# A minibinder for a Chryseobacterium endonuclease/exonuclease/phosphatase family protein

Target sequence: MKVLTWNIRRPKTNEKRIHEITEIISYFSADIIFLTETNTNIEFPEYLKISTIELPSHYNGIEFHAGETKTSIYSKTQLSKSIDTYDGFSSVCVEMDTEIGKLILYGSIIGFTGGRNKHFTEDLKMQKLDLQRIAQNGNLCFAGDLNISFSGYPYPSKAVQKDFRDFCEAENLEIITQDISNSVLHIVLSKKLLLGKSVKITEKPIEKRISDHNLILAEIN

Starting binder: MSSEEYEREIERILEELTKRFNPRMLDDMAREVEEMKRKYGPDSPELRRALRDYLKFTKRARAYLNR

Here is the predicted structure of the unmutated complex.
Amino acid sequence: MKVLTWNIRRPKTNEKRIHEITEIISYFSADIIFLTETNTNIEFPEYLKISTIELPSHYNGIEFHAGETKTSIYSKTQLSKSIDTYDGFSSVCVEMDTEIGKLILYGSIIGFTGGRNKHFTEDLKMQKLDLQRIAQNGNLCFAGDLNISFSGYPYPSKAVQKDFRDFCEAENLEIITQDISNSVLHIVLSKKLLLGKSVKITEKPIEKRISDHNLILAEIN
Amino acid sequence: MSSEEYEREIERILEELTKRFNPRMLDDMAREVEEMKRKYGPDSPELRRALRDYLKFTKRARAYLNR
Repeated sequence: MKVLTWNIRRPKTNEKRIHEITEIISYFSADIIFLTETNTNIEFPEYLKISTIELPSHYNGIEFHAGETKTSIYSKTQLSKSIDTYDGFSSVCVEMDTEIGKLILYGSIIGFTGGRNKHFTEDLKMQKLDLQRIAQNGNLCFAGDLNISFSGYPYPSKAVQKDFRDFCEAENLEIITQDISNSVLHIVLSKKLLLGKSVKITEKPIEKRISDHNLILAEIN
Repeated sequence: MSSEEYEREIERILEELTKRFNPRMLDDMAREVEEMKRKYGPDSPELRRALRDYLKFTKRARAYLNR
């Protein structure tokens, strides 16, 4: 299973770098793609898409592009049931039917505008409640922009790192991307999904012109 | 649509959204609408544009919850 996550830094509708972004992503032939800071106009052939609510043209001093959304999930496999989340502007949750059972996909950005935003603590708390409810069956795949690092410079703080690590331990979740230095993009899996599996993590370097975040691919075999 | 017509439709949709949705973004937009009403008046084209955008957005939220 190939899981890809990337924050593509709010491309405008019809911006030329969208073409570069889609080419880069398509190269990996991922089974599941989690995009943050994205646009509803981004499509991949043979993928089904579910997105957070399209953002308004203006909110809290920020102008958003036509079609802009915080999070999208793409899957080659049929998506069956949408699941309510705390914040439909930042997180989206869906069941994916697989040959061996249901997988729950939760895609999100925590903190809307960053890990030091005044709403980050509440958004983290409420999204952890979402994840706790969903993780009970050991079939959770959570990915996106957590605005939390787990290696390198501690962002937003060591206290938040510890809080989220403790949460993952309590809920039998593994942050499989935690060793990537300075990354706030992560993939988090129920430990049950990793039993008898090998994990390969690739951080693809990206030119800053295209995005200020690198692309992350996880291969679980 | 008049400002009053927009306001009635928004209120109806918000009643559907209560208890299922983080209201923060919608509440912030409601405050922006009130600011436009104070600044430009209740019959202004500025207020009508703000109400139109708010209605459009509340409809998006409702559609999301009903999918």

All structures and binding effects described here come from computation, not experiment.

## The loop leading into helix 2

The first step combines F21D, R24K and R67F. Binder Phe21 rests on target Ile53 and Phe89, Arg24 lies against target His119 and forms a salt bridge with Asp123, and Arg67 touches target Ile50. The substitutions leave a weaker predicted binder, and the parent sequence is kept. No reliable pose emerges; placing a carboxylate beside hydrophobic residues is one plausible cause.

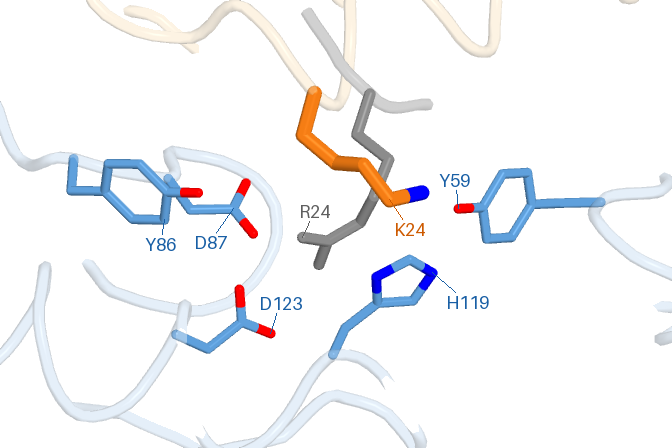
R24K overlaid on the earlier pose near target His119 and Asp123, with the old side chain gray, the new one orange and target residues blue. Here and below, any dashes link polar atoms that lie close in one sampled model; the discussion ignores those that don't recur across predictions.

Next come E7I, P23Y and D43G, at positions without steady target contacts. With these in place, the binder is predicted to outperform the parent sequence, and it becomes the new parent. Binder Tyr23 lies along target Tyr86, Asp87, Gly88 and Phe89, while Ile7 and Gly43 make no lasting contact. The broad ring probably contributes by covering this loop, offsetting the loss of binder Phe21's packing and Arg20's salt bridge to target Asp84.

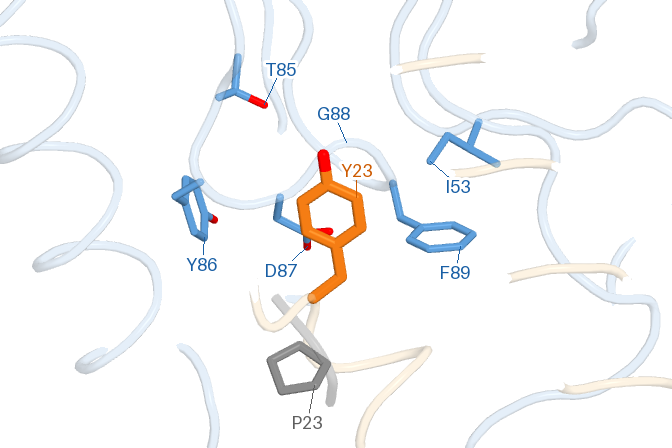
P23Y beside target Tyr86, Asp87, Gly88 and Phe89.

R24Y and D28T replace the binder arginine paired with target Asp123 and the aspartate that packs against and hydrogen-bonds to target Tyr59. Under these substitutions, predicted affinity falls sharply, and both are discarded. The binder has no dependable placement. Tyrosine cannot form the salt bridge, and threonine may be too short to reach Tyr59.

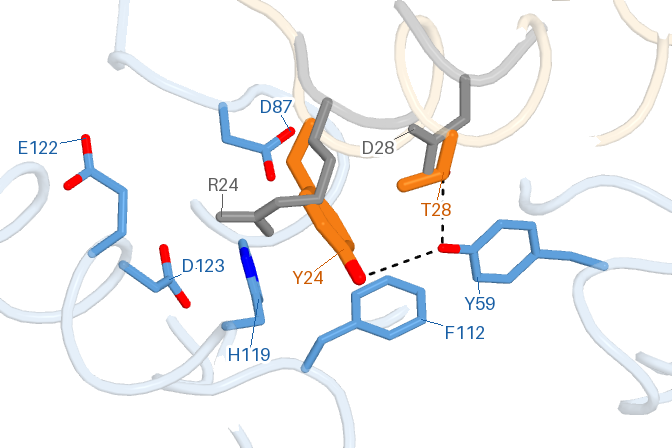
R24Y and D28T near target Tyr59, His119 and Asp123.

Y23K and Y64N remove the binder rings covering target residues 86–89 and target Thr52 and Ile53, respectively. This variant is expected to bind much worse and is set aside. Its pose is uncertain, perhaps because neither flexible lysine nor small asparagine offers a comparable flat surface.

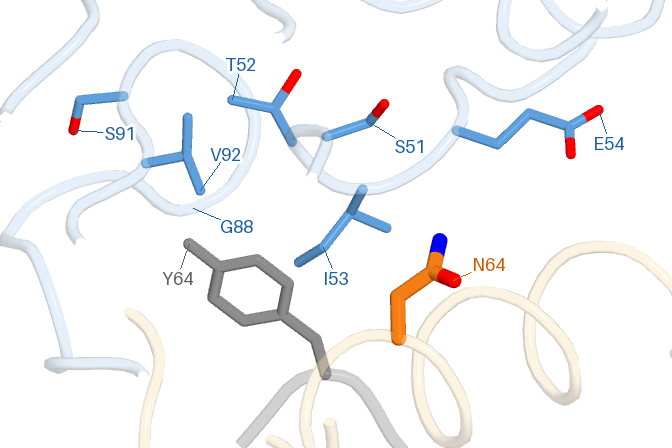
Y64N near target Ser51, Thr52 and Ile53.

## The surface around target Tyr59 and Phe89

The next step makes M25A, D28E and R67Q. Binder Met25 nestles among target Leu55, Pro56, Tyr59 and Phe89, Asp28 bonds to Tyr59, and Arg67 now hydrogen-bonds to target Ser82. In this binder, the combination greatly reduces predicted binding and is not retained. No convincing complex forms. Lost hydrophobic bulk and altered hydrogen-bond geometry could both contribute.

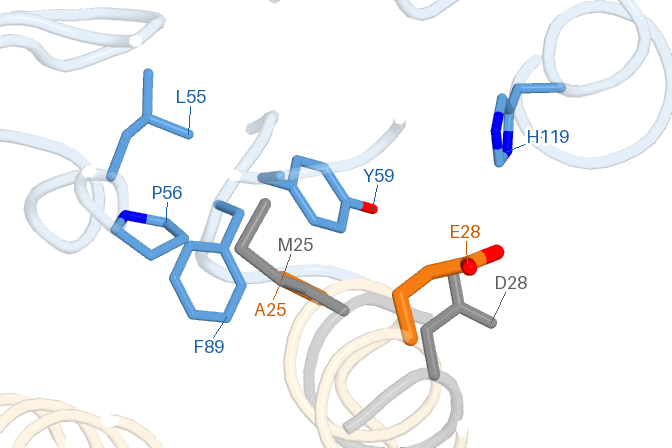
M25A and D28E near target Leu55, Pro56, Tyr59 and Phe89.

M25A is tried again, with Y23F and R48Q. Binder Tyr23 and Met25 both touch target Phe89 and its surroundings, whereas Arg48 has no steady partner. The substitutions leave a weaker predicted binder, so the parent sequence stands. Phe23 touches target Ile53 and Gly88 but leaves the rest of the loop, and Ala25 keeps Tyr59 and Phe89 but loses Leu55 and Pro56. Elsewhere, binder Arg60 trades its salt bridge to target Glu54 for a hydrogen bond to the Leu55 backbone. Thinner packing is a likely cost, although M25A evidently does not by itself prevent a modelled complex.

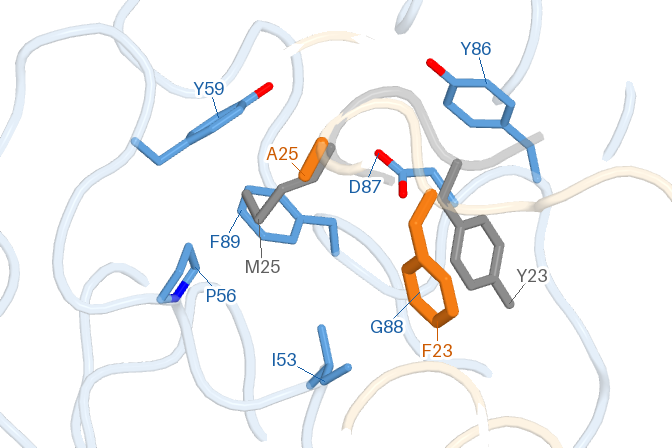
Y23F and M25A near target Ile53, Tyr59, Gly88 and Phe89.

F21W, F57L and R60Q follow. Binder Phe21 only grazes target Asp84, Phe57 sits on target Leu55, Pro56 and Phe89, and Arg60 pairs with target Glu54. With these substitutions, the binder is predicted to fall far short of the parent sequence, which is kept. It cannot be placed with confidence. Leucine may underfill the hydrophobic patch, and glutamine gives up the charge pairing.

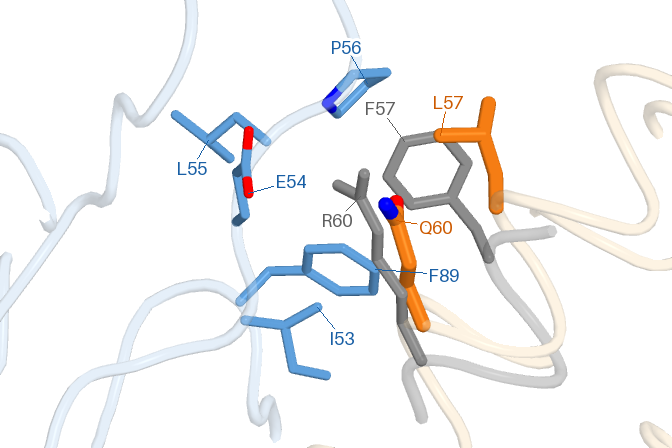
F57L and R60Q overlaid on the earlier pose near target Glu54, Leu55, Pro56 and Phe89.

## The rim and its charged residues

N22P, R49A and K56E alter binder residues that have no steady target contact in the parent sequence. Under this combination, predicted affinity moves upward, and all three are carried forward. Pro22 merely brushes target Tyr86, and the others form no lasting contact, so contacts do not explain the gain. Proline might stiffen the loop that presents binder Tyr23.

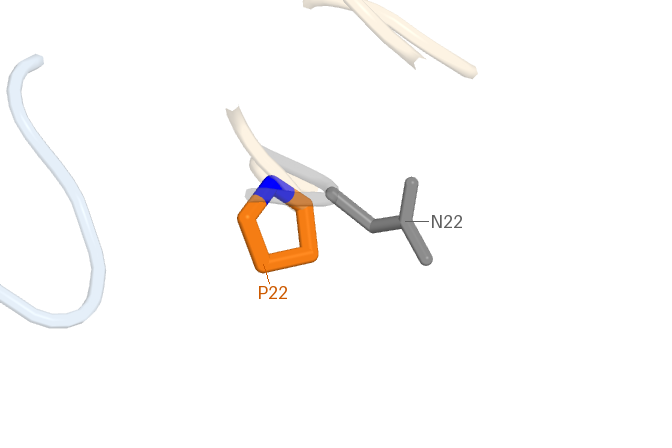
N22P, with no target residue close enough to be drawn.

The following step makes R24H, E32I and R60E. Binder Arg24 still engages target His119 and Asp123, Glu32 hydrogen-bonds to the backbone of target Asn60, and Arg60 now only skims target Glu54. The variant is expected to bind far more weakly and is dropped. No trustworthy pose is found. Histidine lacks arginine's reach and dependable charge, isoleucine's side chain cannot hydrogen-bond, and Glu60 may repel target Glu54.

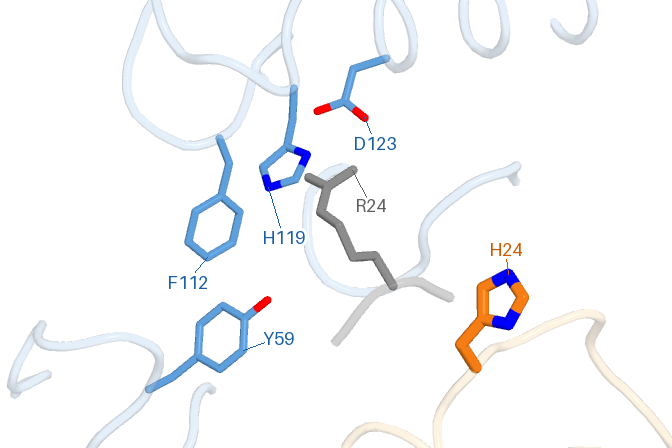
R24H overlaid on the earlier pose near target His119 and Asp123.

Y23L, G43D and R60A come next. Binder Tyr23 covers target Ile53 and residues 86–89, Gly43 has no steady partner, and Arg60 lightly touches target Glu54. Together they sharply reduce predicted binding, and the parent sequence remains. The binding mode is unresolved, possibly because branched leucine cannot lie along the loop as a ring does.

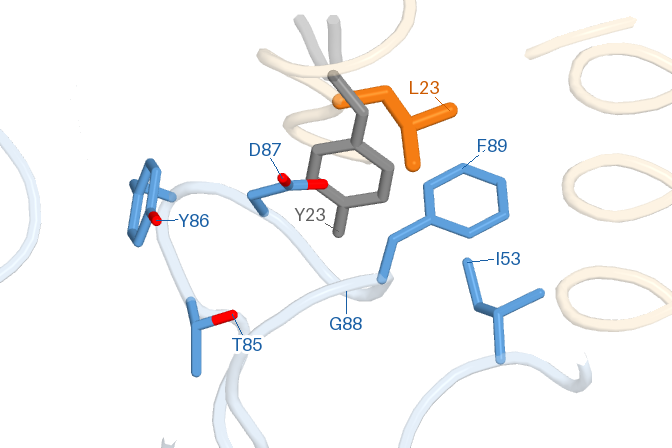
Y23L beside target Ile53, Tyr86, Gly88 and Phe89.

F21M, Y23V and R24I replace binder Phe21, now without steady contacts, along with the tyrosine on the target's 86–89 loop and the arginine paired with target Asp123. They leave a much weaker predicted binder and are rejected. The modelled binder shifts to another pose, with Met21 on target Tyr153 and Asn182, Val23 at Asp212, and Ile24 on Gly114. The move suggests that the ring and the charge help specify the original site.

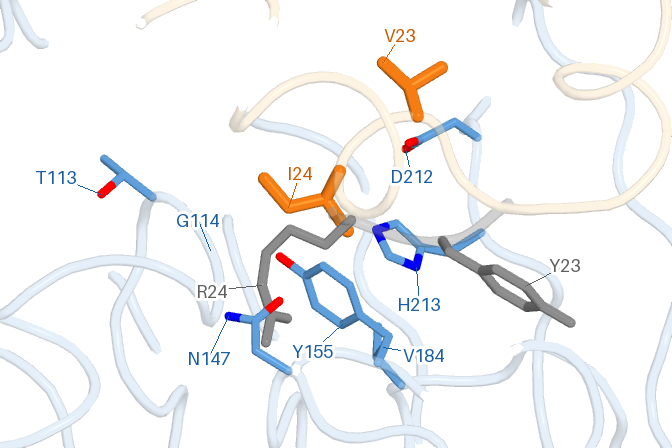
Y23V and R24I, with the old binder overlaid on the new pose, near target Gly114 and Asp212.

R20K and V33I are conservative substitutions at binder positions lacking steady target contacts. With both in place, the binder is predicted to outperform the parent sequence and replaces it. Neither new residue engages the target, so the reason is unclear; isoleucine might improve packing within the binder.

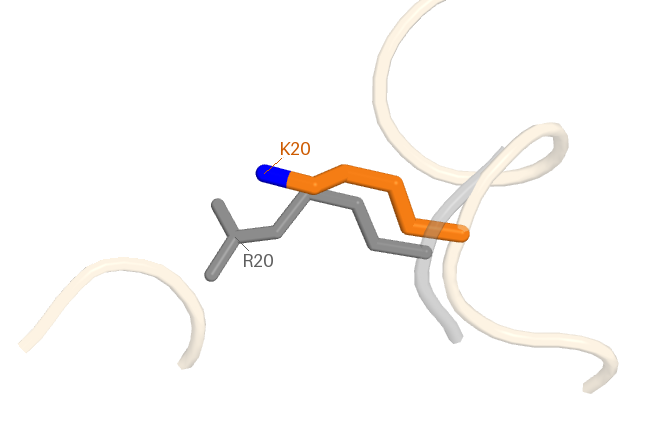
R20K, with no target residue near enough to appear.

## The contacts along helix 2

K20R and A49R restore starting residues at positions with no steady contact, while D28E lengthens the binder aspartate that rests on and bonds to target Tyr59. Under these substitutions, predicted affinity drops steeply, and the parent sequence is kept. Glu28 retains the hydrogen bond but loses the packing, and neither arginine gains a partner. The shorter acid may fit the ring better, although the reversions could share the cost.

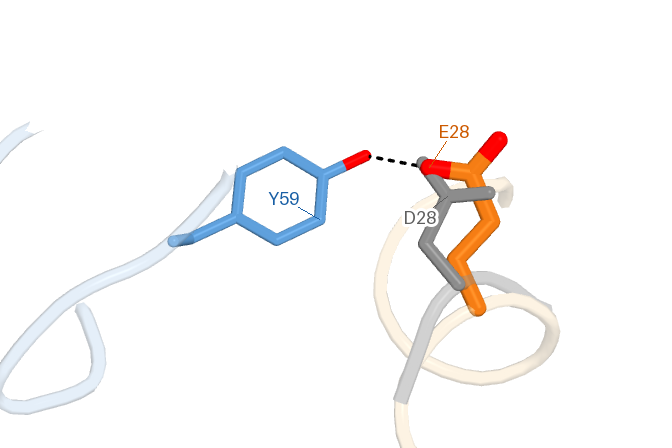
D28E beside target Tyr59.

Another step combines R24S, E32Y and Y64L. Binder Arg24 now bonds to target His119 and pairs with Glu122 and Asp123. Binder Glu32 engages target His58, Tyr59 and Asn60, and Tyr64 covers target Thr52 and Ile53 while bonding to the Ser51 backbone. This variant is expected to bind much worse and is discarded. No credible pose remains, probably because several polar anchors are disturbed at once.

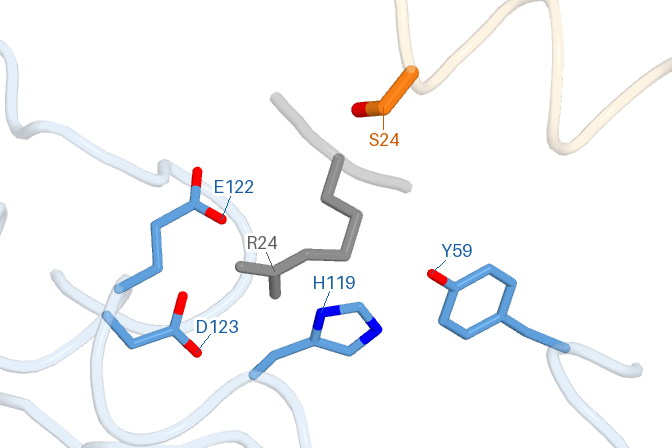
R24S overlaid on the earlier pose near target His119, Glu122 and Asp123.

M25F, K39R and A61Q all enlarge side chains. Binder Met25 fits against target Pro56, Tyr59, Phe89 and Phe112, while Lys39 and Ala61 just graze target Glu63 and Ile53, respectively. In this binder, they greatly reduce predicted binding and are not adopted. The pose is again uncertain. A rigid ring may fit poorly where methionine can bend, and glutamine may crowd target Ile53.

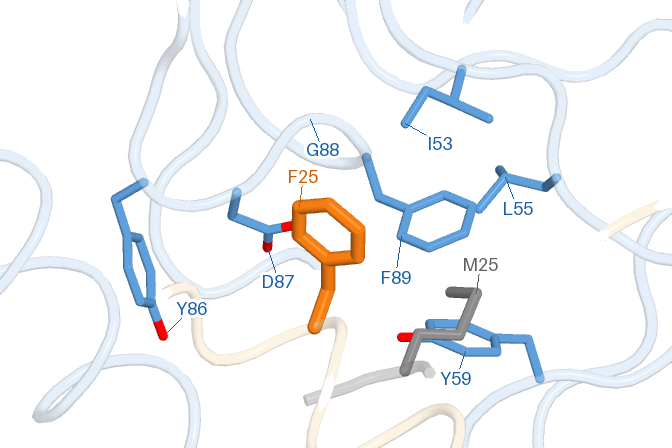
M25F near target Leu55, Tyr59 and Phe89.

## What the target asks of a binder

The best design carries E7I, R20K, N22P, P23Y, V33I, D43G, R49A and K56E. It has a confidently modelled interface and is predicted to bind far better than the starting binder.

Final binder: MSSEEYIREIERILEELTKKFPYRMLDDMAREIEEMKRKYGPGSPELRAALRDYLEFTKRARAYLNR

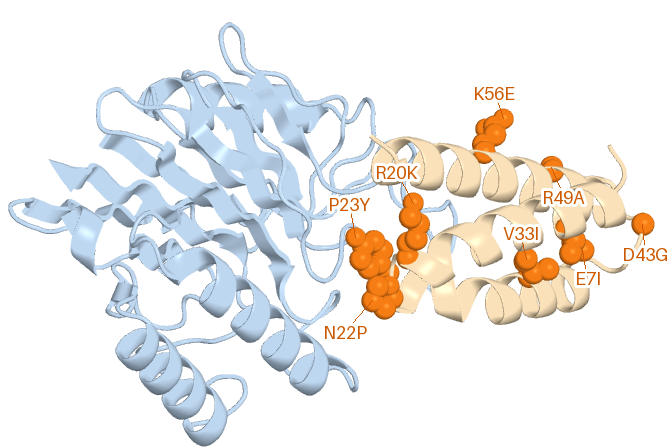
The final complex, with the target pale blue, the binder pale orange and side chains that differ from the start as orange spheres.

Because every step changes several residues, individual preferences are inferences. The predictions favor a hydrophobic center, with binder Tyr23 along target residues 86–89 and flexible Met25 and aromatic Phe57 against target Pro56 and Phe89. Binder Leu26 and Met29 add packing on target Phe89 and Tyr59, while Tyr54 covers target Pro56 and His58.

Around that center, they favor long, positive side chains facing the target's acids: binder Arg24 at Glu122 and Asp123, and Arg60 at Glu54. Binder Asp28 and Glu32 supply hydrogen bonds around target Tyr59, and Tyr64 offers both a ring for target Ile53 and a hydrogen bond to the Ser51 backbone.

The predictions argue against combinations that remove these rings or charges, shrink or stiffen Met25, or change the length of Asp28. All the predicted gains come from substituting positions that had no steady target contact at the time, so the favored approach is to preserve the anchors and vary the residues around them.